# Substitutions in a nanobody against stage II sporulation protein R

The target is stage II sporulation protein R from Lachnospiraceae.

Target sequence: MNKNWKKGIFFLLLFLAVMPMIHMYREQRMQKEIAEKILRFHVIANSDSREDQELKLKVRDAVGLYMKDQMKEVTNRKEAEETANANLKKIEKVAEDVIAKEGRSYTVNAFIGPVDFPLKTYGAYSFPAGTYEAVEVVIGEGAGKNWWCVMYPNMCFQGSMYEVIDEKAETSLQEVLTQEEYDSIIEDSDYKIQFKYLSFLNHYL

Starting nanobody, numbered sequentially along its chain: EVQLVESGGGLVQTGDSLRLSCAASGSNVSHSLMAWFRQAPGKQRELVARVSGSGYTYYADFAKVRFTISRDTAKQTVYLQMSSLRPEDTAVYYCAVPYFSDTYWGQGTQVTVSS

Predicted structure:
């Protein structure tokens, strides 16, 4: 009769209300697990001028290539951090050499530590918003737009390829992440929408 | 979105000290690079100092000896301690967070140093 039917509808509605909360909690924990396994990379330009933005990309490429070589023996994020930290001065020199070759004389500061990121899509992969360990490379005054990639596993590659994920990048992420973590970041319209909503709510948690 | 509110500016005499504060709200920037810039009348805006999320600092040459940047990550606040102020330090001081594709700026606080 109506009372038993009403109880069934009530519990269905309660279940439907609870499921999004469980999903959001799982997504937040997923971001933290992913952040423990990757090392990110930023290059911040001197200014928004076309010349400084182009220079930023050349610095990104040179530093990325240098660190790819230094990371050949690295097997986890902690080792990647140690390797990057040991190379901060060399990273600065690599960047300054590129800048000098382009006829400019900016100083470069490189450092490593936790950095807050919004949701960021790179090729087929969307990394959830949150705190990540990252190498930051600041060119000159650092008043310009930045560029990012993932230094470990190495997803930074030559300029025109940063928006395209190749087979090596896919394999590298699969080796570092669990299947569940990998599935959570690969481009899937429904999953990207859910990450966007979780990023919004992370501000309030 | 990040909102930045500077405070602590004012009129002081040569040799005085001031401490500027910049509070961030709207988004979590506890681990973001934060910076102070200044702009004197008729001049281009120039970097004074910046501090990374991890506490690494960088200073413009004119600021290396007399100014100290620091942050309180719990309060999402960056400070600029200015000592031995000179008339040429007169400017509007801006807080900035260079954050992804945008740089967020405060409205600025006026510092005026009289002879």
């Amino acid at each position: 009769m109506n009372k038993n039917w009403k109880k069934g509808i009530f519990f269905l509605l309660l279940f439907l209300a609870v499921m999004p909360m469980i999903h959001m909690y799982r997504e937040q924990r997923m971001q933290k697990e992913i952040a423990e396994k990757i090392l990110r990379f930023h290059v911040i330009a001197n200014s928004d001028s076309r010349e400084d933005q182009e220079l930023k990309l050349k610095v990104r490429d040179a530093v990325g290539l240098y660190m790819k070589d230094q990371m050949k023996e690295v097997t986890n994020r902690k080792e990647a951090e140690e390797t990057a930290n040991a190379n901060l001065k060399k990273i600065e020199k690599v960047a300054e050499d590129v800048i000098a070759k382009e006829g400019r004389s900016y100083t470069v500061n490189a450092f490593i530590g936790p950095v807050d990121f919004p949701l960021k899509t790179y090729g087929a992969y969307s990394f959830p918003a949150g705190t990540y360990e990252a190498v930051e490379v600041v060119i000159g005054e650092g008043a310009g737009k930045n560029w990012w990639c993932v230094m470990y596993p190495n997803m930074c590659f030559q300029g025109s390829m940063y928006e395209v994920i190749d087979e090596k990048a896919e394999t590298s992420l699969q080796e570092v992440l669990t299947q569940e973590e990998y599935d959570s970041i690969i481009e899937d319209s429904d999953y990207k929408i859910q990450f966007k909503y979780l990023s919004f709510l992370n501000h309030y948690l | 979105e990040v909102q930045l509110v500077e405070s602590g500016g004012g009129l002081v005499q040569t040799g005085d000290s001031l401490r500027l504060s910049c509070a961030a709200s709207g988004s979590n920037v506890s681990h973001s690079l934060m910076a102070w810039f200044r702009q004197a009348p008729g001049k281009q805006r120039e970097l004074v100092a910046r501090v990374s999320g991890s506490g690494y600092t960088y200073y413009a040459d004119f600021a290396k000896v007399r100014f100290t940047i620091s942050r309180d990550t719990a309060k999402q606040t960056v400070y600029l301690q200015m000592s031995s102020l000179r008339p040429e330090d007169t400017a509007v001081y801006y807080c900035a967070v260079p954050y992804f594709s945008d740089t967020y700026w405060g409205q600025g606080t006026q510092v005026t140093v009289s002879s």

Every structure and binding verdict here comes from a computed prediction of the interface, not from measurement.

## Serine 27 to alanine

Q: Does changing the binder's serine 27 to alanine make its association with the target less stable?

A: Yes, the predicted association becomes less stable. Ser27, in the CDR1 loop, only grazes the target's His203, yet the alanine mutant cannot be placed reliably. So faint a contact does not explain the loss. The starting design remains the incumbent, the best design so far.

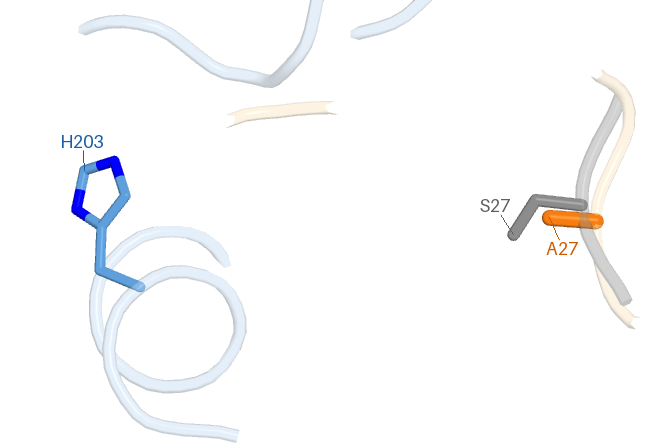
Serine 27 to alanine beside target His203, with the old side chain gray, the new one orange and the target blue. The close-ups each come from a single predicted structure, whose polar contacts are dashed; the text counts only contacts that most of the models share.

## Histidine 31 to phenylalanine

Q: Consider histidine 31 to phenylalanine. Does it raise, lower or preserve binding?

A: It raises predicted binding, and this mutant becomes the incumbent. Both CDR1 residues rest against the target's Pro114, Val115, Asp116 and Thr131, with a backbone hydrogen bond to Asp116. The less polar ring may suit this partly hydrophobic patch better. In CDR3, Phe100 trades target Phe117 for Lys120, Ser101 gains a backbone hydrogen bond to target Asn146, and Thr103 loses its bond to target Ala143.

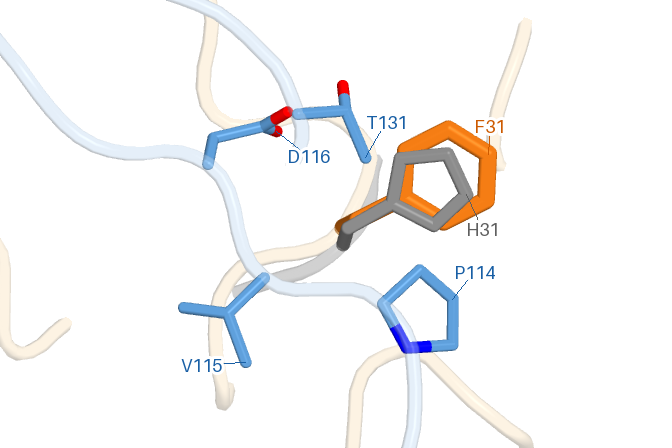
Histidine 31 to phenylalanine, with target Pro114, Val115, Asp116 and Thr131.

## Tyrosine 58 to proline

Q: Give a verdict on tyrosine 58 to proline: tighter, looser or the same binding?

A: Much looser, by prediction. Tyr58 in CDR2 lies against the target's Asn109, and with proline no dependable binding arrangement emerges. Proline removes the aromatic ring and restricts the backbone, which this incumbent may be unable to accommodate.

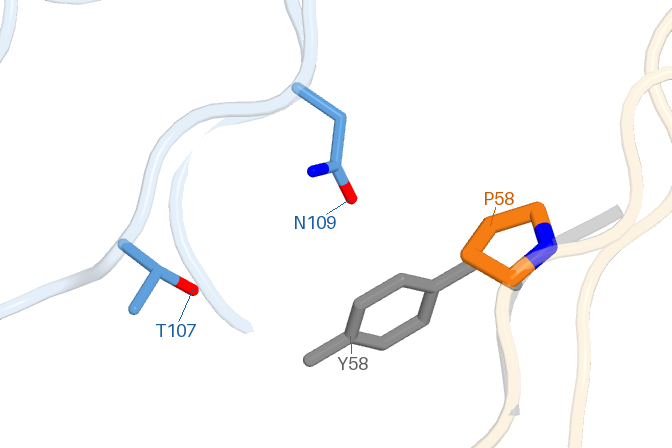
Tyrosine 58 to proline, overlaid on the earlier design's pose, with target Thr107 and Asn109.

## Phenylalanine 31 to histidine and phenylalanine 100 to glutamate

Q: Is there any binding benefit from phenylalanine 31 to histidine with phenylalanine 100 to glutamate?

A: None, the pair is a predicted liability. His31 keeps the contacts of Phe31. Glu100 still meets the target's Pro118, Asn146 and Trp148 but leaves Lys120, while the binder's Ser101 switches its hydrogen bond from target Asn146 to Lys120. Undoing the earlier gain at position 31 could account for the loss, so glutamate's own effect is unclear.

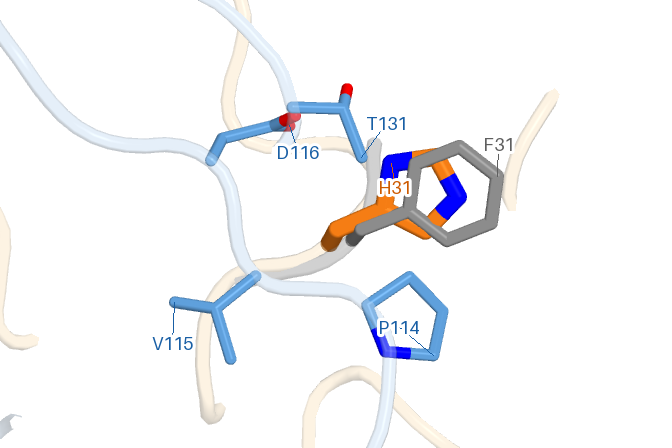
Phenylalanine 31 to histidine, with target Pro114, Val115, Asp116 and Thr131.

## Serine 54 to threonine

Q: Could serine 54 to threonine give the binder a tighter hold?

A: No, the modelled hold is looser. Ser54 in CDR2 skims the target's Ile112, Gly113 and Pro114, and threonine no longer reaches Pro114. The binder's Ser32 gains a hydrogen bond to target Glu136, but Phe31 loses its packing against target Pro114 and Val115 and its bond to Asp116. The added methyl group may nudge CDR1 out of place.

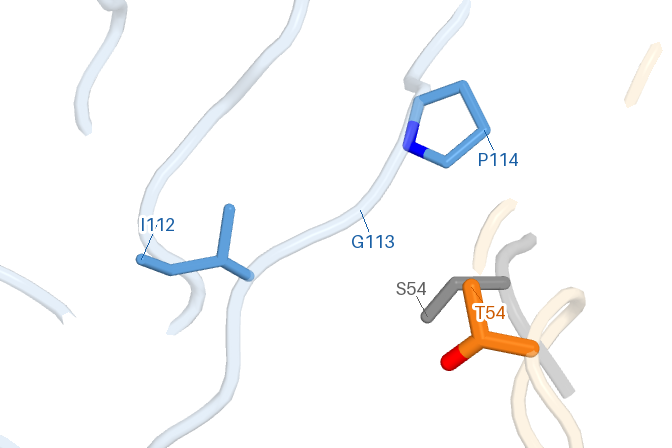
Serine 54 to threonine, with target Ile112, Gly113 and Pro114.

## Threonine 103 to asparagine

Q: True or false: the threonine 103 to asparagine mutant would outperform the incumbent in binding.

A: False, it is predicted to underperform badly. Thr103 in CDR3 hydrogen-bonds to the backbone of target Gly144, and the mutant has no trustworthy placement. Asparagine can also donate such a bond, so the difficulty may be its fit in the loop as it now stands.

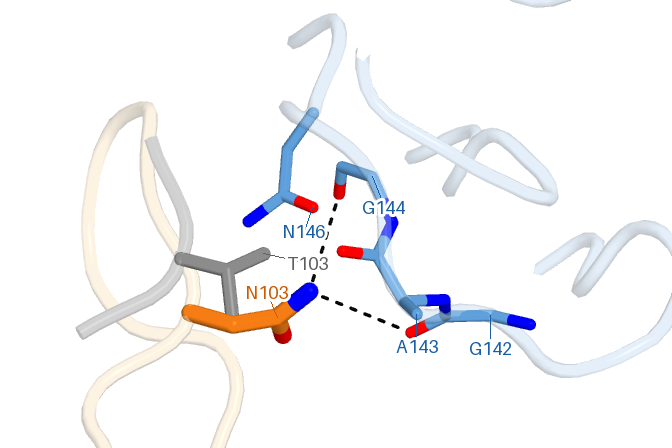
Threonine 103 to asparagine, with target Gly142, Ala143, Gly144 and Asn146.

## Serine 32 to histidine

Q: Does serine 32 to histidine make the association less stable?

A: Yes, far less stable in the prediction. Ser32 in CDR1 makes only glancing contact with target Asp116, but histidine leaves the binder's position uncertain. There may be too little room for a ring.

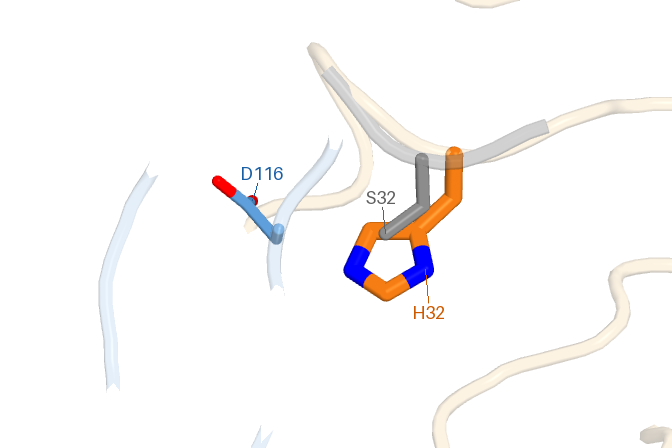
Serine 32 to histidine, with target Asp116.

## Tyrosine 58 to proline and phenylalanine 100 to glycine

Q: Consider tyrosine 58 to proline with phenylalanine 100 to glycine. Do they raise, lower or preserve binding?

A: They raise predicted binding, and both join Phe31 in the incumbent. Pro58 meets target Phe111 instead of Asn109. Gly100 keeps a backbone hydrogen bond to target Asn146 but gives up Pro118, Lys120 and the bond to Trp148. Its neighbours Pro98 and Tyr99 gain packing against target His42 and Asp116, respectively. The binder's Arg50 leaves target Val138 and Gly140 for the Glu141 backbone, and its Leu47 loses packing against that glutamate.

Proline alone does poorly, so glycine rescues it, perhaps by letting CDR3 settle differently. Whether proline adds anything is unknown.

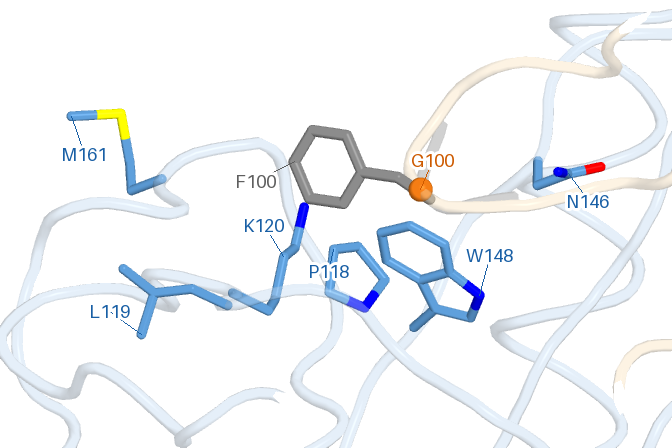
Phenylalanine 100 to glycine, with target residues including Pro118, Lys120, Asn146 and Trp148.

## Proline 98 to glutamate and aspartate 102 to tyrosine

Q: What is the verdict on proline 98 to glutamate with aspartate 102 to tyrosine: tighter, looser or the same?

A: Far looser, as computed, with no reliable complex. In CDR3, Pro98 sits against target His42 and Ile44, while Asp102 forms a salt bridge with target Lys145 and a backbone hydrogen bond to Asn146. Placing a charge beside isoleucine or removing the salt bridge could each be costly, and this mutant cannot separate them.

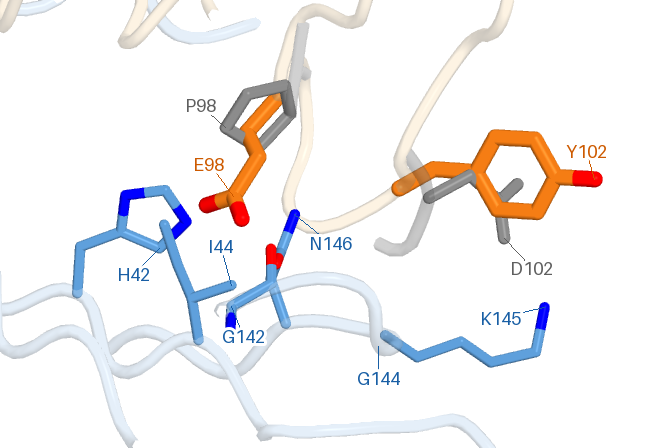
Proline 98 to glutamate and aspartate 102 to tyrosine, overlaid on the earlier pose, near target His42, Ile44, Lys145 and Asn146.

## Serine 32 to asparagine and tyrosine 99 to methionine

Q: Does any binding benefit come from serine 32 to asparagine with tyrosine 99 to methionine?

A: None, they are a large predicted liability. Ser32 brushes target Asp116, and Tyr99 in CDR3 spreads over target Asp116, Phe117 and Pro118. The mutant's placement is unresolved. Crowding at position 32, loss of the flat ring at 99, or both may be responsible.

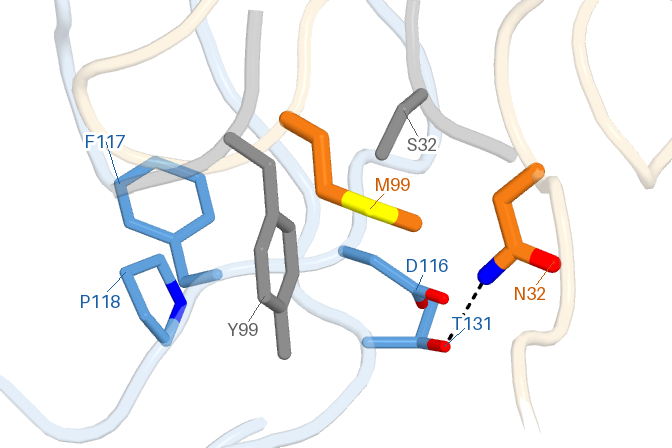
Serine 32 to asparagine and tyrosine 99 to methionine, with target Asp116, Phe117, Pro118 and Thr131.

## Glycine 53 to histidine

Q: Could glycine 53 to histidine tighten the binder's hold?

A: No, a much looser hold is expected. Gly53 in CDR2 just reaches target Pro114, and histidine yields no convincing bound arrangement. The site may need glycine's small size or its backbone freedom.

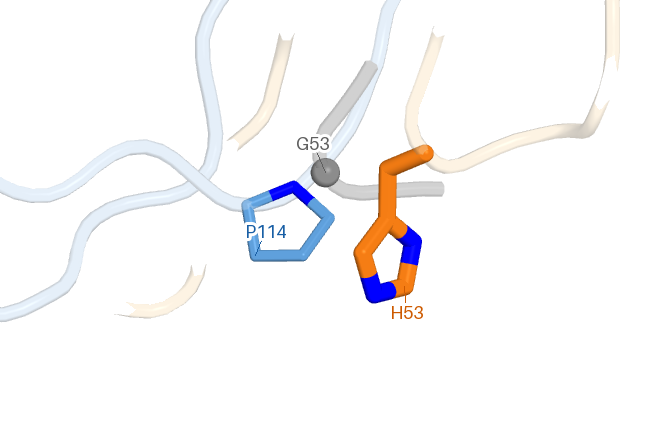
Glycine 53 to histidine, with target Pro114.

## Leucine 33 to isoleucine

Q: True or false: the leucine 33 to isoleucine mutant would bind better than the incumbent.

A: False, it is predicted to fall far short. Leu33 in CDR1 leans on target Phe111, whereas the mutant cannot be positioned with confidence. The two side chains match in size and are both hydrophobic, which suggests that isoleucine's branch near the backbone is the wrong shape here.

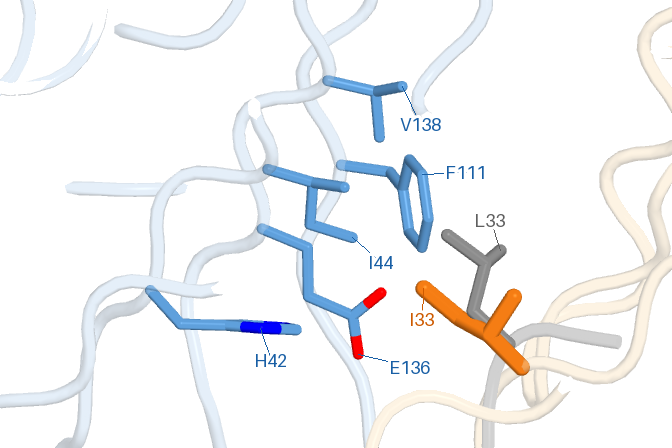
Leucine 33 to isoleucine, with target His42, Ile44, Phe111, Glu136 and Val138.

## Arginine 50 to glutamine

Q: Does arginine 50 to glutamine destabilize the association?

A: Yes, predicted stability drops sharply. Arg50 in CDR2 hydrogen-bonds to the backbone of target Glu141 and Gly142, and glutamine gives no clear binding mode. Being shorter and uncharged, it probably cannot engage that loop in the same way.

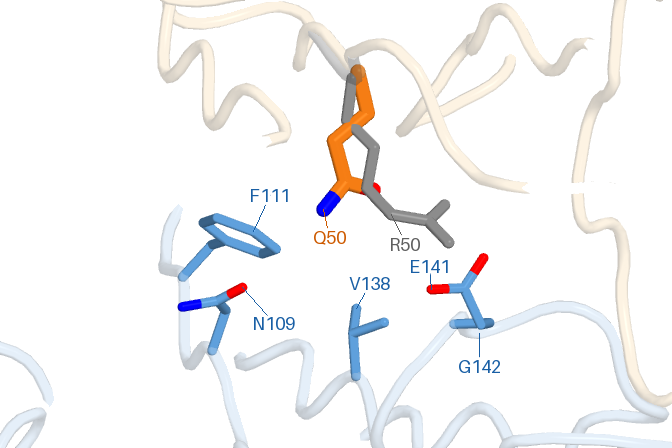
Arginine 50 to glutamine, overlaid on the earlier pose, near target Val138, Glu141 and Gly142.

## Proline 98 to serine

Q: Consider proline 98 to serine. Does it raise, lower or preserve binding?

A: It roughly preserves predicted binding, and the incumbent keeps proline. Packing against target His42 and Ile44 gives way to light contact with Ile44 and Asn146, and the binder's Asp102 loses its backbone bond to Asn146. Apparently neither the proline ring nor that bond is essential.

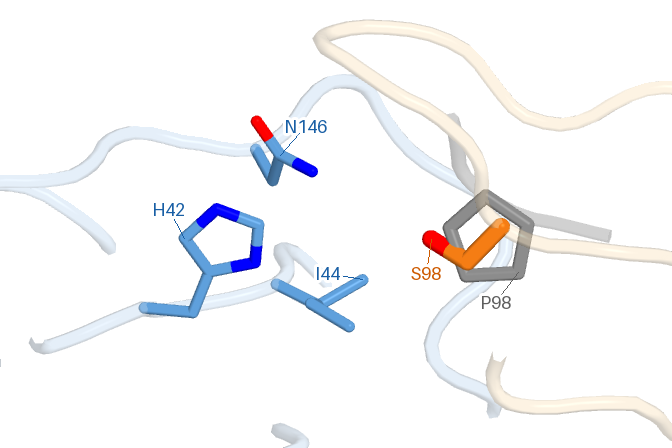
Proline 98 to serine, with target His42, Ile44 and Asn146.

## Serine 32 to glutamate

Q: Give a verdict on serine 32 to glutamate: tighter, looser or the same?

A: Much looser, by prediction. Serine lies at the edge of target Asp116, and glutamate leaves the complex poorly defined. Charge repulsion may contribute, but histidine also fares badly here, as does the mutant containing asparagine, so size is the likelier common cause.

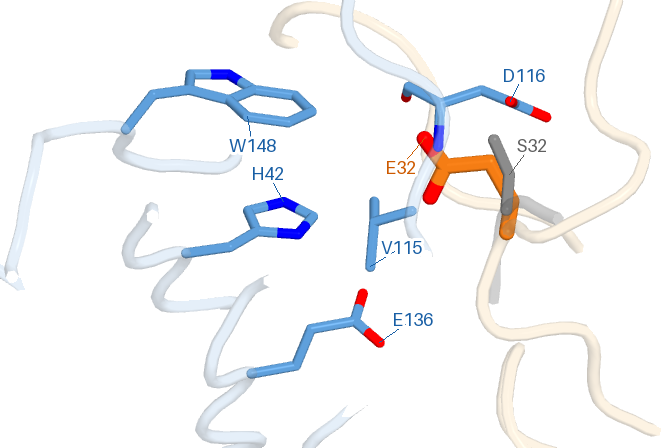
Serine 32 to glutamate, with target His42, Val115, Asp116, Glu136 and Trp148.

## Arginine 50 to leucine and glycine 100 to glutamine

Q: Is there any binding benefit from arginine 50 to leucine with glycine 100 to glutamine?

A: None, the computed penalty is large and no dependable placement remains. Leucine's side chain cannot replace arginine's hydrogen bonds to target Glu141 and Gly142. Glutamine adds bulk where Gly100 bonds through its backbone to target Asn146. Either substitution could be responsible.

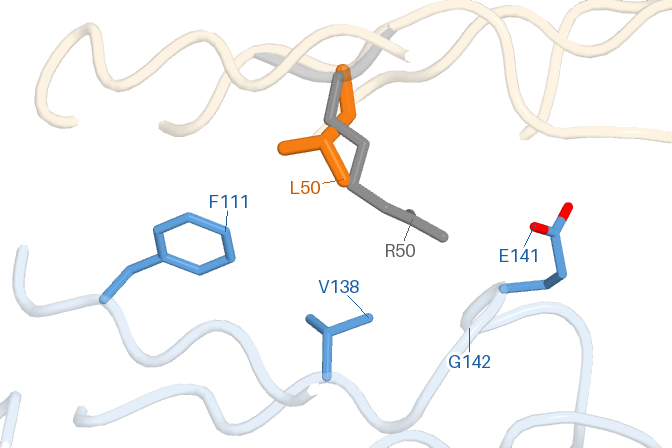
Arginine 50 to leucine, overlaid on the earlier pose, with target Phe111, Val138, Glu141 and Gly142.

## Threonine 103 to leucine

Q: Could threonine 103 to leucine give the binder a tighter hold?

A: No, the predicted hold is far looser, and the bound geometry is uncertain. Threonine's hydroxyl bonds to the backbone of target Gly144. Leucine has no polar group to offer, which plausibly explains the loss.

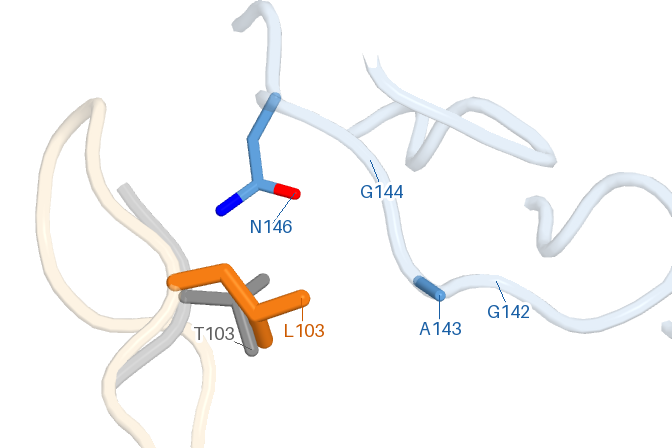
Threonine 103 to leucine, overlaid on the earlier pose, with target Gly142, Ala143, Gly144 and Asn146.

## Threonine 103 to asparagine, alongside Pro58 and Gly100

Q: True or false: threonine 103 to asparagine would outperform the incumbent that carries Pro58 and Gly100.

A: True, it is predicted to bind better and becomes the incumbent. Asn103 hydrogen-bonds to the backbone of target Gly144 just as threonine does, so the contacts do not explain the gain. The same substitution does badly alongside Tyr58 and Phe100, suggesting that its fit depends on how the rest of the binder sits.

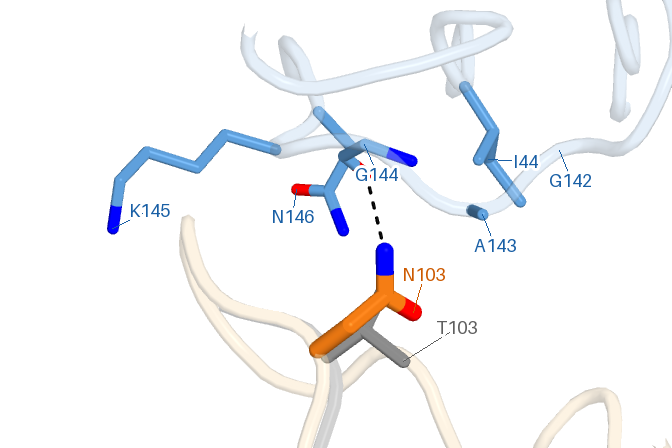
Threonine 103 to asparagine, with target Ile44 and Gly142 through Asn146.

## What the predictions favor

The best design carries histidine 31 to phenylalanine, tyrosine 58 to proline, phenylalanine 100 to glycine and threonine 103 to asparagine. Its interface is confidently modelled, and its predicted binding is far better than the starting design's.

Final sequence: EVQLVESGGGLVQTGDSLRLSCAASGSNVSFSLMAWFRQAPGKQRELVARVSGSGYTPYADFAKVRFTISRDTAKQTVYLQMSSLRPEDTAVYYCAVPYGSDNYWGQGTQVTVSS

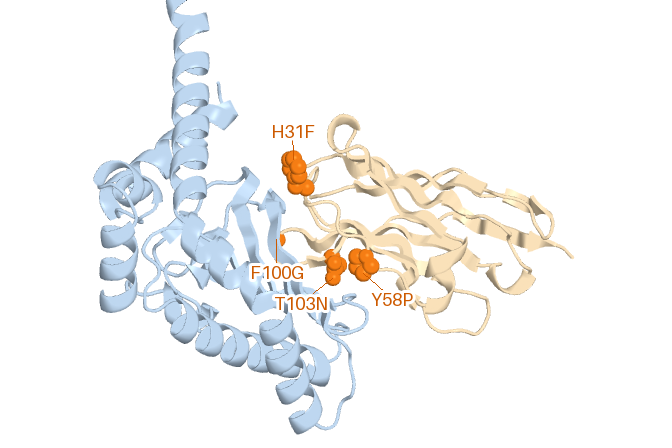
The final complex, with the target pale blue, the binder pale orange and side chains that differ from the start as orange spheres.

Along the target's stretch from Phe111 to Pro118, the predictions favor closely fitted hydrophobic and aromatic groups: phenylalanine at binder position 31, leucine at 33 and, less certainly, tyrosine at 99. From target Glu141 to Asn146, they favor polar partners: arginine at 50, a hydrogen-bond donor at 103 and probably aspartate at 102, opposite target Lys145. The binder's Phe37, Leu47, Ser52, Tyr56 and Trp105 also meet these surfaces, though their importance is untested.

Pro58, Gly100 and Asn103 are favored as a set, since the proline and the asparagine each do badly alone. Position 98 tolerates serine. The predictions disfavor larger side chains at binder positions 32, 53 and 54, alanine at 27, isoleucine at 33, a shorter neutral residue at 50 and leucine at 103.